User: A tyrosine lies among glutamates on the helical surface of tubulin-specific chaperone A from Meyerozyma. What does an antibody Fv need to bind there?

The target: MAPTKLEIKVNVVKRLLKESKLYDEEASDQEKALSDMKERHEDPYLIHKQEVLLKEAQMMITEIRKKVEDQRTNLAKYLDNYDGDEDTSEARALIGVN

The starting Fv: VH: QVQLQQSDAELVKPGASVKISCKASGYSFTSSRIHWAKQKPEQGLEWIGYINPRKGTAKYNEKFKGKATLTADKSSSTAYMQLNSLTSEDSAVYFCKRGLLGHWGQGTTLTVSS VL: DIQMTQSPASLSVSVGETVTITCRASENILNTLAWYQQKQGKSPQLLVYAASRLADGVPSRFSGSGSGTQYSLKINSLQSEDFGSYYCQHSFGDPWTFGGGTRLEIK

Predicted complex (target, then binder):
């Protein structure tokens, strides 16, 4: 059974939110690692390498958050004109309408 | 320099288990996930899963659940992949990889031979 | 699962030519696509990420493009060191999957 247009848009937002959580977690781990290394006064070369890794993670978070917002907006616009009979409660929760 | 050093090639019999290691250096081991991939000659790459070294939690490609077990040892900065119930289909080069944009290990060749 | 269809499977070309390799995703992957180069007996090396961003140290003759379900890697003015295998990989959701690869051989 092919997914409906509503199902596709909902699933895109759900995938992005799941990935965003994983990227947030990795960046948080890298921030903690960097903070601990600085507190211990570790080798400046190692601290620099950890800073590069943190910037990579932060860049990926920025990209994914932009995609999340774009796709939530896309879903919200689709819901504004929705006249079908599918349950829209999950979709409305994903765009922050309670 | 960030480096992932994998254990040496293995020659094993069908039905056995093997544990491949991936030792990380040049960065904080617990700050990134370690991913694993399988490459058979002439067949390309398959993602196996990852381990979160801080939490000790793993995520698997469904195809490899029950075949692979991913673990990590913080004290030695080493990730491990155990492969069970080996068959000739498990003969491949296995790679570990740090994070999304990161560095790959040099690969570990596994040969399962009767 | 999102499937990646890569073409061509192999290609024999001369130094100085321009090569284009394509990947087609079975669904929109929102530019979460990487390209890797793998030389014989070596591990893969990142060339491009986020569909079009060149990794550090990669020569400018490499470029990535595409969106949605259709992506390409272009190599302008092919050099002898560019032979090897090339793979695309998506990172849009679980599981991550690779294209079948392209073997690039120099005539």
């Amino acid at each position: 059974m092919a997914p409906t247009k509503l199902e596709i848009k909902v699933n895109v937002v759900k995938r992005l939110l799941k990935e965003s959580k994983l990227y947030d977690e990795e960046a948080s781990d890298q921030e903690k690692a960097l903070s601990d290394m600085k507190e211990r006064h570790e080798d400046p070369y190692l601290i620099h390498k950890q800073e590069v890794l943190l910037k990579e993670a932060q860049m990926m978070i920025t990209e994914i958050r932009k995609k999340v917002e774009d796709q939530r907006t896309n879903l919200a616009k689709y819901l504004d004109n929705y006249d079908g009979d599918e349950d829209t409660s999950e979709a409305r929760a994903l765009i922050g309408v309670n | 320099q960030v480096q992932l050093q994998q254990s040496d090639a293995e020659l094993v019999k069908p039905g056995a288990s093997v544990k491949i290691s991936c030792k990380a250096s040049g960065y904080s081991f617990t700050s990134s996930r370690i991913h694993w991939a399988k490459q058979k000659p002439e067949q390309g790459l398959e993602w196996i899963g990852y381990i979160n070294p801080r939490k000790g939690t793993a995520k698997y490609n469904e195809k490899f659940k029950g075949k692979a077990t991913l673990t990590a040892d913080k004290s030695s900065s080493t990730a491990y992949m155990q492969l069970n119930s080996l068959t000739s289909e498990d003969s491949a080069v296995y790679f570990c990889k740090r994070g999304l944009l990161g560095h790959w290990g040099q690969g570990t060749t596994l040969t399962v031979s009767s | 699962d999102i499937q990646m269809t890569q073409s061509p499977a192999s290609l024999s070309v001369s130094v100085g030519e321009t090569v284009t390799i394509t990947c087609r995703a079975s669904e929109n992957i929102l530019n979460t696509l990487a390209w890797y180069q793998q030389k014989q007996g070596k591990s893969p090396q990142l060339l491009v990420y986020a569909a079009s961003r060149l990794a550090d140290g990669v020569p400018s003759r490499f470029s990535g493009s595409g969106s949605g379900t259709q992506y390409s890697l272009k190599i302008n003015s092919l050099q002898s060191e560019d032979f090897g295998s090339y793979y695309c990989q998506h990172s849009f959701g679980d599981p991550w999957t690779f294209g079948g690869g392209t073997r690039l051989e120099i005539k």

Advisor: That is target Tyr23, near Glu25, Glu26 and Asp29. All structures and outcomes here are computed predictions, and none is a measurement. Numbering runs sequentially along each chain, without an antibody scheme. Each mutant is compared with the parent, the best design up to that point.

User: Does heavy-chain Leu100Phe reduce affinity for the target?

Advisor: No, predicted affinity increases. In CDR-H3, leucine packs against target Tyr23, while phenylalanine also reaches Glu26. The broader ring probably covers this surface more fully. This mutant becomes the parent.

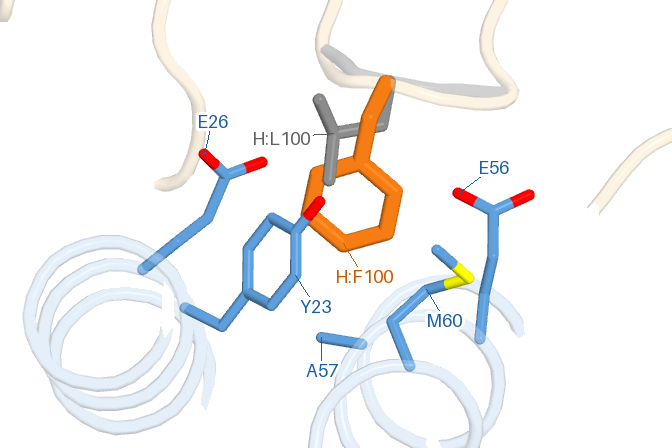
Heavy-chain Leu100Phe near target Tyr23 and Glu26, with the old side chain gray, the new one orange and target residues blue. Throughout, dashed lines are the polar contacts of just the one model drawn; the text goes by what most predictions agree on, which may be fewer bonds.

User: Should heavy-chain Arg54Tyr count as a gain in binding?

Advisor: No, it is predicted to lose a great deal. This CDR-H2 arginine lies against target Asp29 and forms a salt bridge with it. The mutant cannot be placed reliably, plausibly because neutral tyrosine cannot replace that charge pairing.

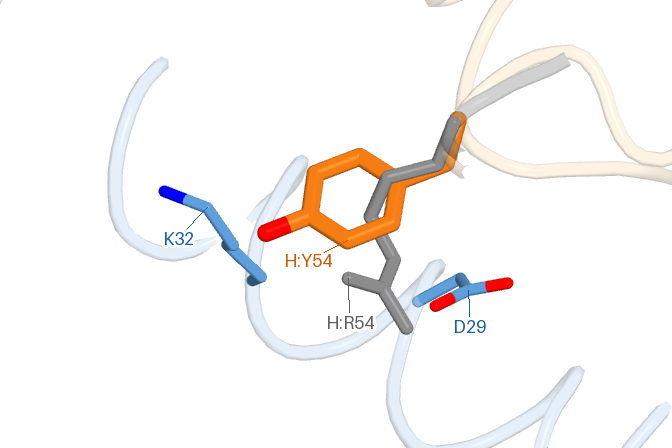
Heavy-chain Arg54Tyr near target Asp29 and Lys32.

User: Where does light-chain Phe92Trp stand relative to the parent?

Advisor: Far behind in predicted binding. The CDR-L3 phenylalanine nestles against target Val12, Arg15 and Leu16. With tryptophan the binding pose is uncertain, so I can only infer that the larger ring fits poorly.

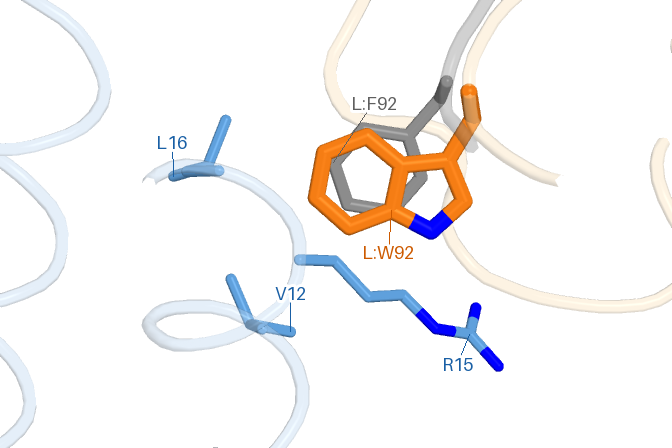
Light-chain Phe92Trp near target Val12, Arg15 and Leu16.

User: Does heavy-chain Tyr27Asn make a weaker binder?

Advisor: Yes, a much weaker one is predicted. Tyr27 in CDR-H1 rests on target Leu53, and the mutant has no dependable pose. Small, polar asparagine is probably a poor substitute for a ring beside leucine.

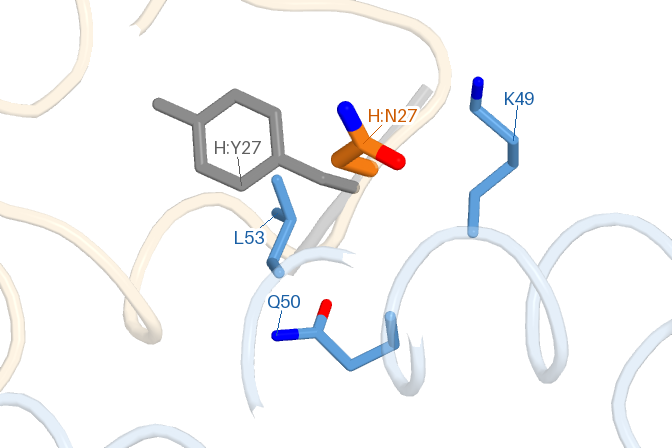
Heavy-chain Tyr27Asn, overlaid on the parent's pose, near target Lys49, Gln50 and Leu53.

User: Does heavy-chain Tyr27Lys lower affinity?

Advisor: Yes, computed affinity falls sharply. Again the ring on target Leu53 is gone and no convincing pose emerges. Lysine is long but flexible and charged, so reach alone seems insufficient.

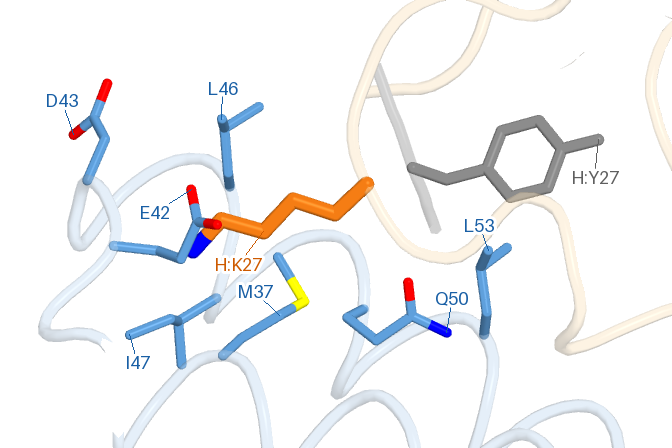
Heavy-chain Tyr27Lys, overlaid on the parent's pose, near target Leu46, Gln50 and Leu53.

User: Is heavy-chain Ser31Asn a gain-of-binding mutation?

Advisor: No, the predicted loss is large. This CDR-H1 serine sits against target Gln30 and hydrogen-bonds to Gln50. Asparagine leaves the pose unresolved. It can form hydrogen bonds too, but may be too bulky here.

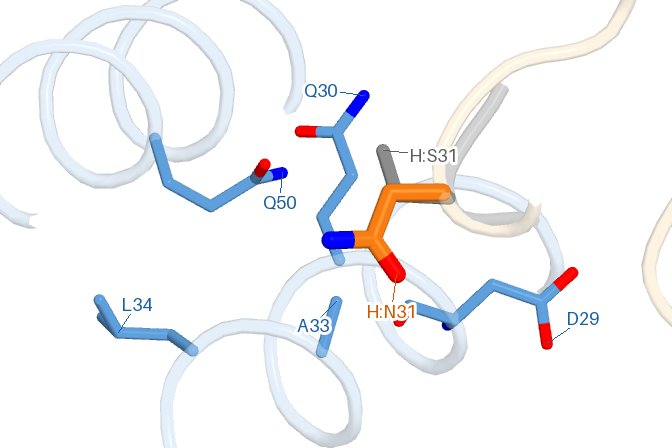
Heavy-chain Ser31Asn, overlaid on the parent's pose, near target Gln30, Ala33 and Gln50.

User: How does light-chain Leu30Thr compare with the parent?

Advisor: It falls behind in modelled binding. The CDR-L1 leucine contacts target Leu16 and Gln71, and its backbone hydrogen-bonds to Lys67. Threonine touches Lys67 and Gln71 but loses that bond and the Leu16 contact, probably being too short to reach the hydrophobic patch.

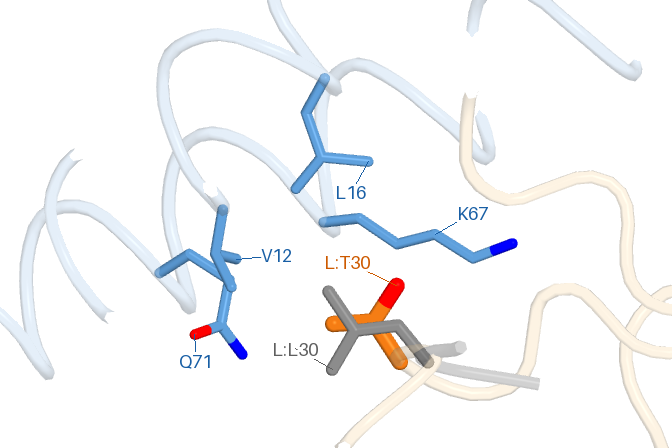
Light-chain Leu30Thr near target Leu16, Lys67 and Gln71.

User: Is the binder weaker with heavy-chain Arg98Glu?

Advisor: Yes, far weaker in the prediction. Arg98 in CDR-H3 lies along target Leu53 and pairs with Glu56. The mutant has no trustworthy pose, and reversing the charge likely turns attraction into repulsion.

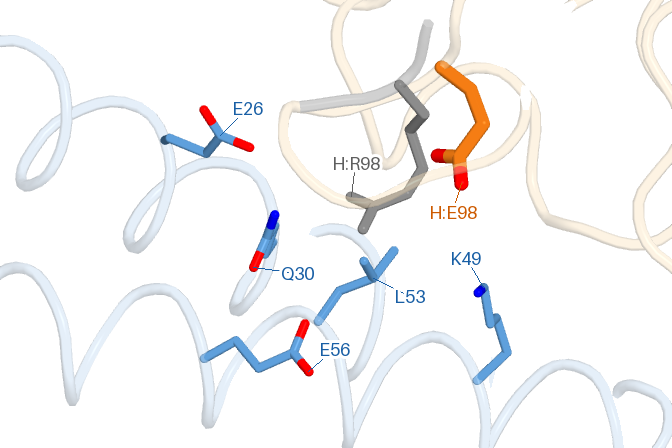
Heavy-chain Arg98Glu near target Leu53 and Glu56.

User: Does heavy-chain Ser32Thr reduce affinity?

Advisor: Yes, expected affinity decreases. The CDR-H1 serine hydrogen-bonds to target Gln30, whereas threonine only presses against Glu26 and Gln30. Its extra methyl may push the hydroxyl out of position.

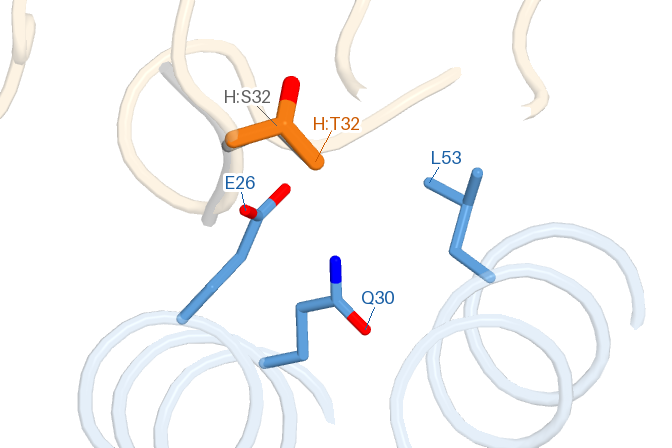
Heavy-chain Ser32Thr near target Glu26 and Gln30.

User: Should light-chain Asn31Ala be considered a gain?

Advisor: Yes, it gains predicted binding. Both residues merely graze target Lys67 from CDR-L1. Elsewhere, light-chain Leu30 trades its backbone hydrogen bond to Lys67 for packing, and light-chain Ala50 and Arg53 settle against target Glu63. Light-chain Tyr49 leaves target Met59, and light-chain Gly93 loses its backbone bond to target Glu19. These mixed shifts do not clearly explain the gain. This mutant is the new parent.

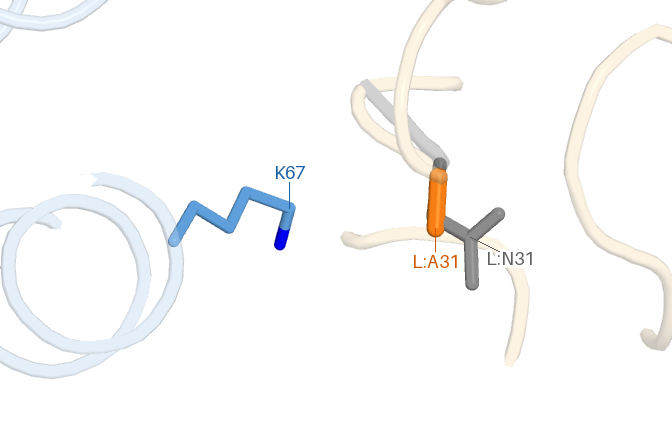
Light-chain Asn31Ala near target Lys67.

User: Where does heavy-chain Ser31Asn stand against this parent?

Advisor: Far behind again in predicted binding. Serine here hydrogen-bonds to target Gln50 and, through its backbone, to Gln30. Asparagine once more yields no reliable pose, supporting the inference that space is tight.

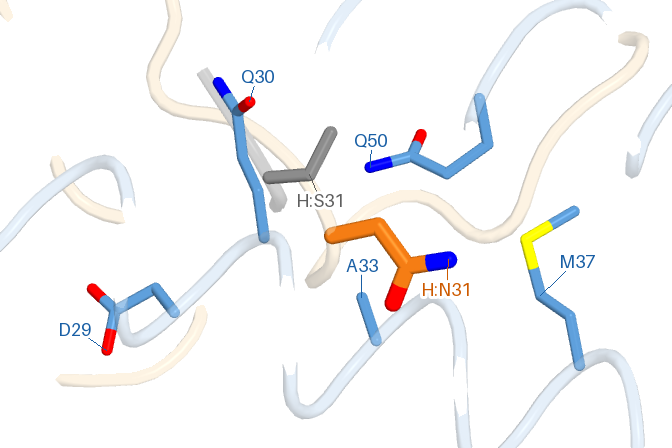
Heavy-chain Ser31Asn near target Gln30, Ala33 and Gln50.

User: Does heavy-chain Asn52Arg weaken the binder?

Advisor: No, it is predicted to be stronger. The CDR-H2 asparagine only brushes target Asp29, while arginine lies against Glu25 and forms salt bridges with Glu25 and Asp29. Its length and charge appear to suit this acidic patch. Heavy-chain Arg33 also gains hydrogen bonds to target Leu22 and Glu26, though some light-chain packing is lost. This mutant takes over as parent.

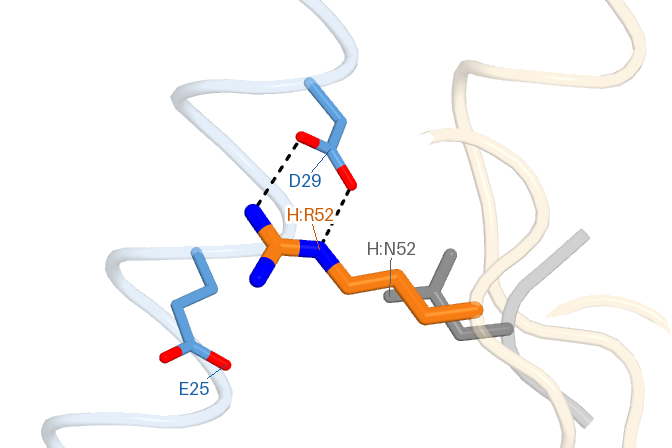
Heavy-chain Asn52Arg near target Glu25 and Asp29.

User: Does light-chain Arg53Lys cost affinity?

Advisor: No, computed affinity seems steady. Either residue forms a salt bridge from CDR-L2 to target Glu63, suggesting that either positive side chain serves. The parent keeps arginine.

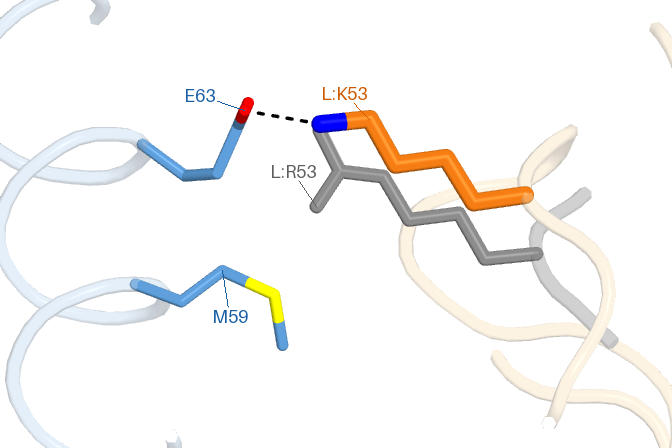
Light-chain Arg53Lys near target Met59 and Glu63.

User: Is heavy-chain Gly99Thr a gain-of-binding mutation?

Advisor: Yes, modelled binding improves. Glycine in CDR-H3 hardly reaches target Glu26, but threonine packs against it, and heavy-chain Phe100 gains contact with target Glu56 and Ala57. The light chain loses contacts with target Val12 and Glu19. Threonine may fill a gap and steady the loop. This mutant becomes the parent.

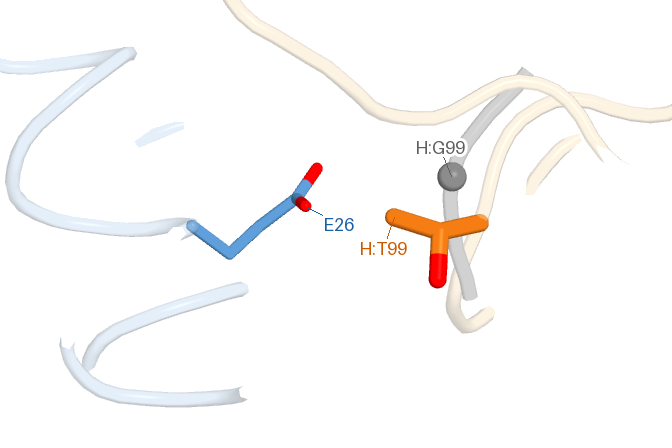
Heavy-chain Gly99Thr near target Glu26.

User: Where does heavy-chain Tyr27Leu stand?

Advisor: Far behind the parent in predicted binding. Leucine keeps the contact with target Leu53 and adds Gln50. However, heavy-chain Arg98 loses its hold on target Leu53 and Glu56, and new polar contacts elsewhere do not appear to compensate. Since asparagine and lysine also fare badly, the tyrosine ring may help position its neighbors.

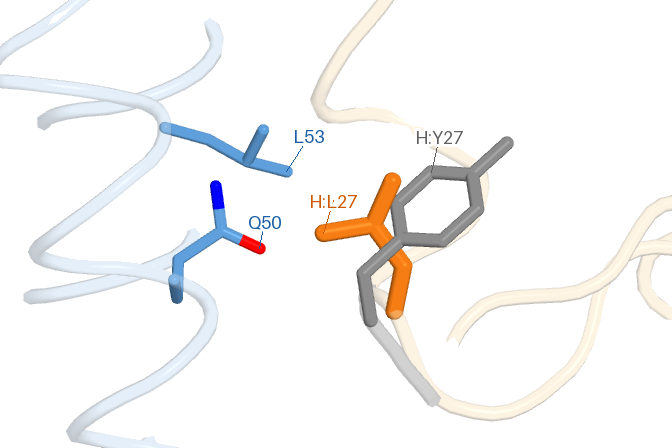
Heavy-chain Tyr27Leu near target Gln50 and Leu53.

User: Does heavy-chain Arg52Gly make a weaker binder?

Advisor: Yes, it is predicted to be much weaker. Arginine's salt bridges to target Glu25 and Asp29 vanish, and glycine makes no lasting contact. Heavy-chain Arg33 picks up Asp29, apparently without making up the loss. As with the original asparagine, an uncharged residue seems to leave this patch underused.

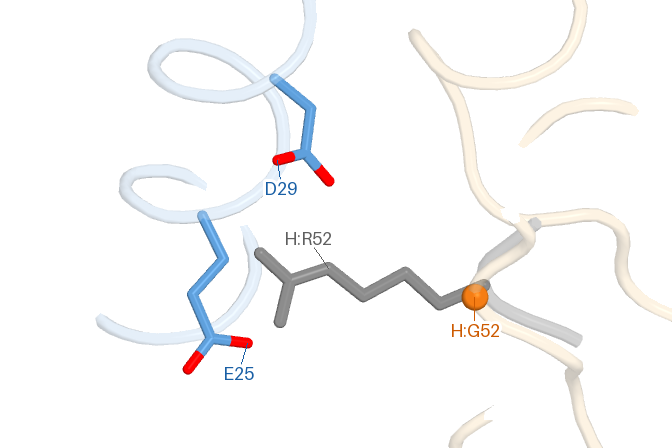
Heavy-chain Arg52Gly near target Glu25 and Asp29.

User: Which design is best overall, and what does this target want?

Advisor: The best carries heavy-chain Asn52Arg/Gly99Thr/Leu100Phe and light-chain Asn31Ala. Its predicted binding is far better than the starting design's, and its interface is modelled with confidence.

Its sequences: VH: QVQLQQSDAELVKPGASVKISCKASGYSFTSSRIHWAKQKPEQGLEWIGYIRPRKGTAKYNEKFKGKATLTADKSSSTAYMQLNSLTSEDSAVYFCKRTFLGHWGQGTTLTVSS VL: DIQMTQSPASLSVSVGETVTITCRASENILATLAWYQQKQGKSPQLLVYAASRLADGVPSRFSGSGSGTQYSLKINSLQSEDFGSYYCQHSFGDPWTFGGGTRLEIK

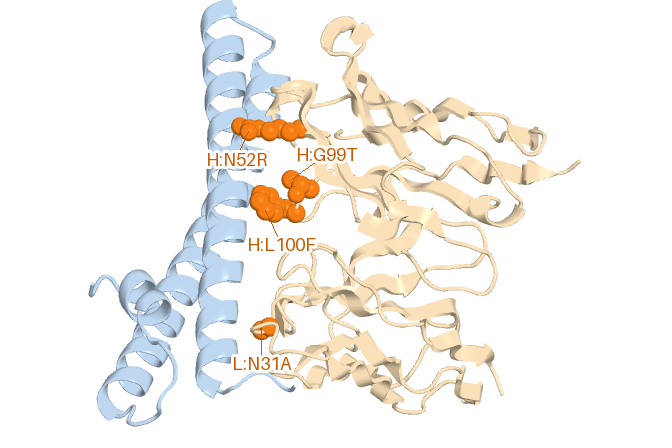
The final complex, with the target pale blue, the binder pale orange and side chains that differ from the start as orange spheres.

The predictions favor positive charge facing the target's acidic residues. Heavy-chain Arg52 and Arg54, alongside the unmutated Arg33, cover target Glu25, Glu26 and Asp29. Heavy-chain Arg98 meets target Glu56, and either arginine or lysine at light-chain 53 suits target Glu63.

They also favor closely fitted packing: heavy-chain Tyr27 on target Leu53, heavy-chain Thr99 on target Glu26, heavy-chain Phe100 across target Tyr23, Ala57 and Met60, and light-chain Leu30 and Phe92 around target Leu16. Small residues do best at heavy-chain 31 and 32, both serine, and at light-chain 31, alanine.

They argue against removing or reversing the heavy-chain positive charges, replacing the heavy-chain Tyr27 ring, shortening light-chain Leu30, or enlarging light-chain Phe92 or either of those serines.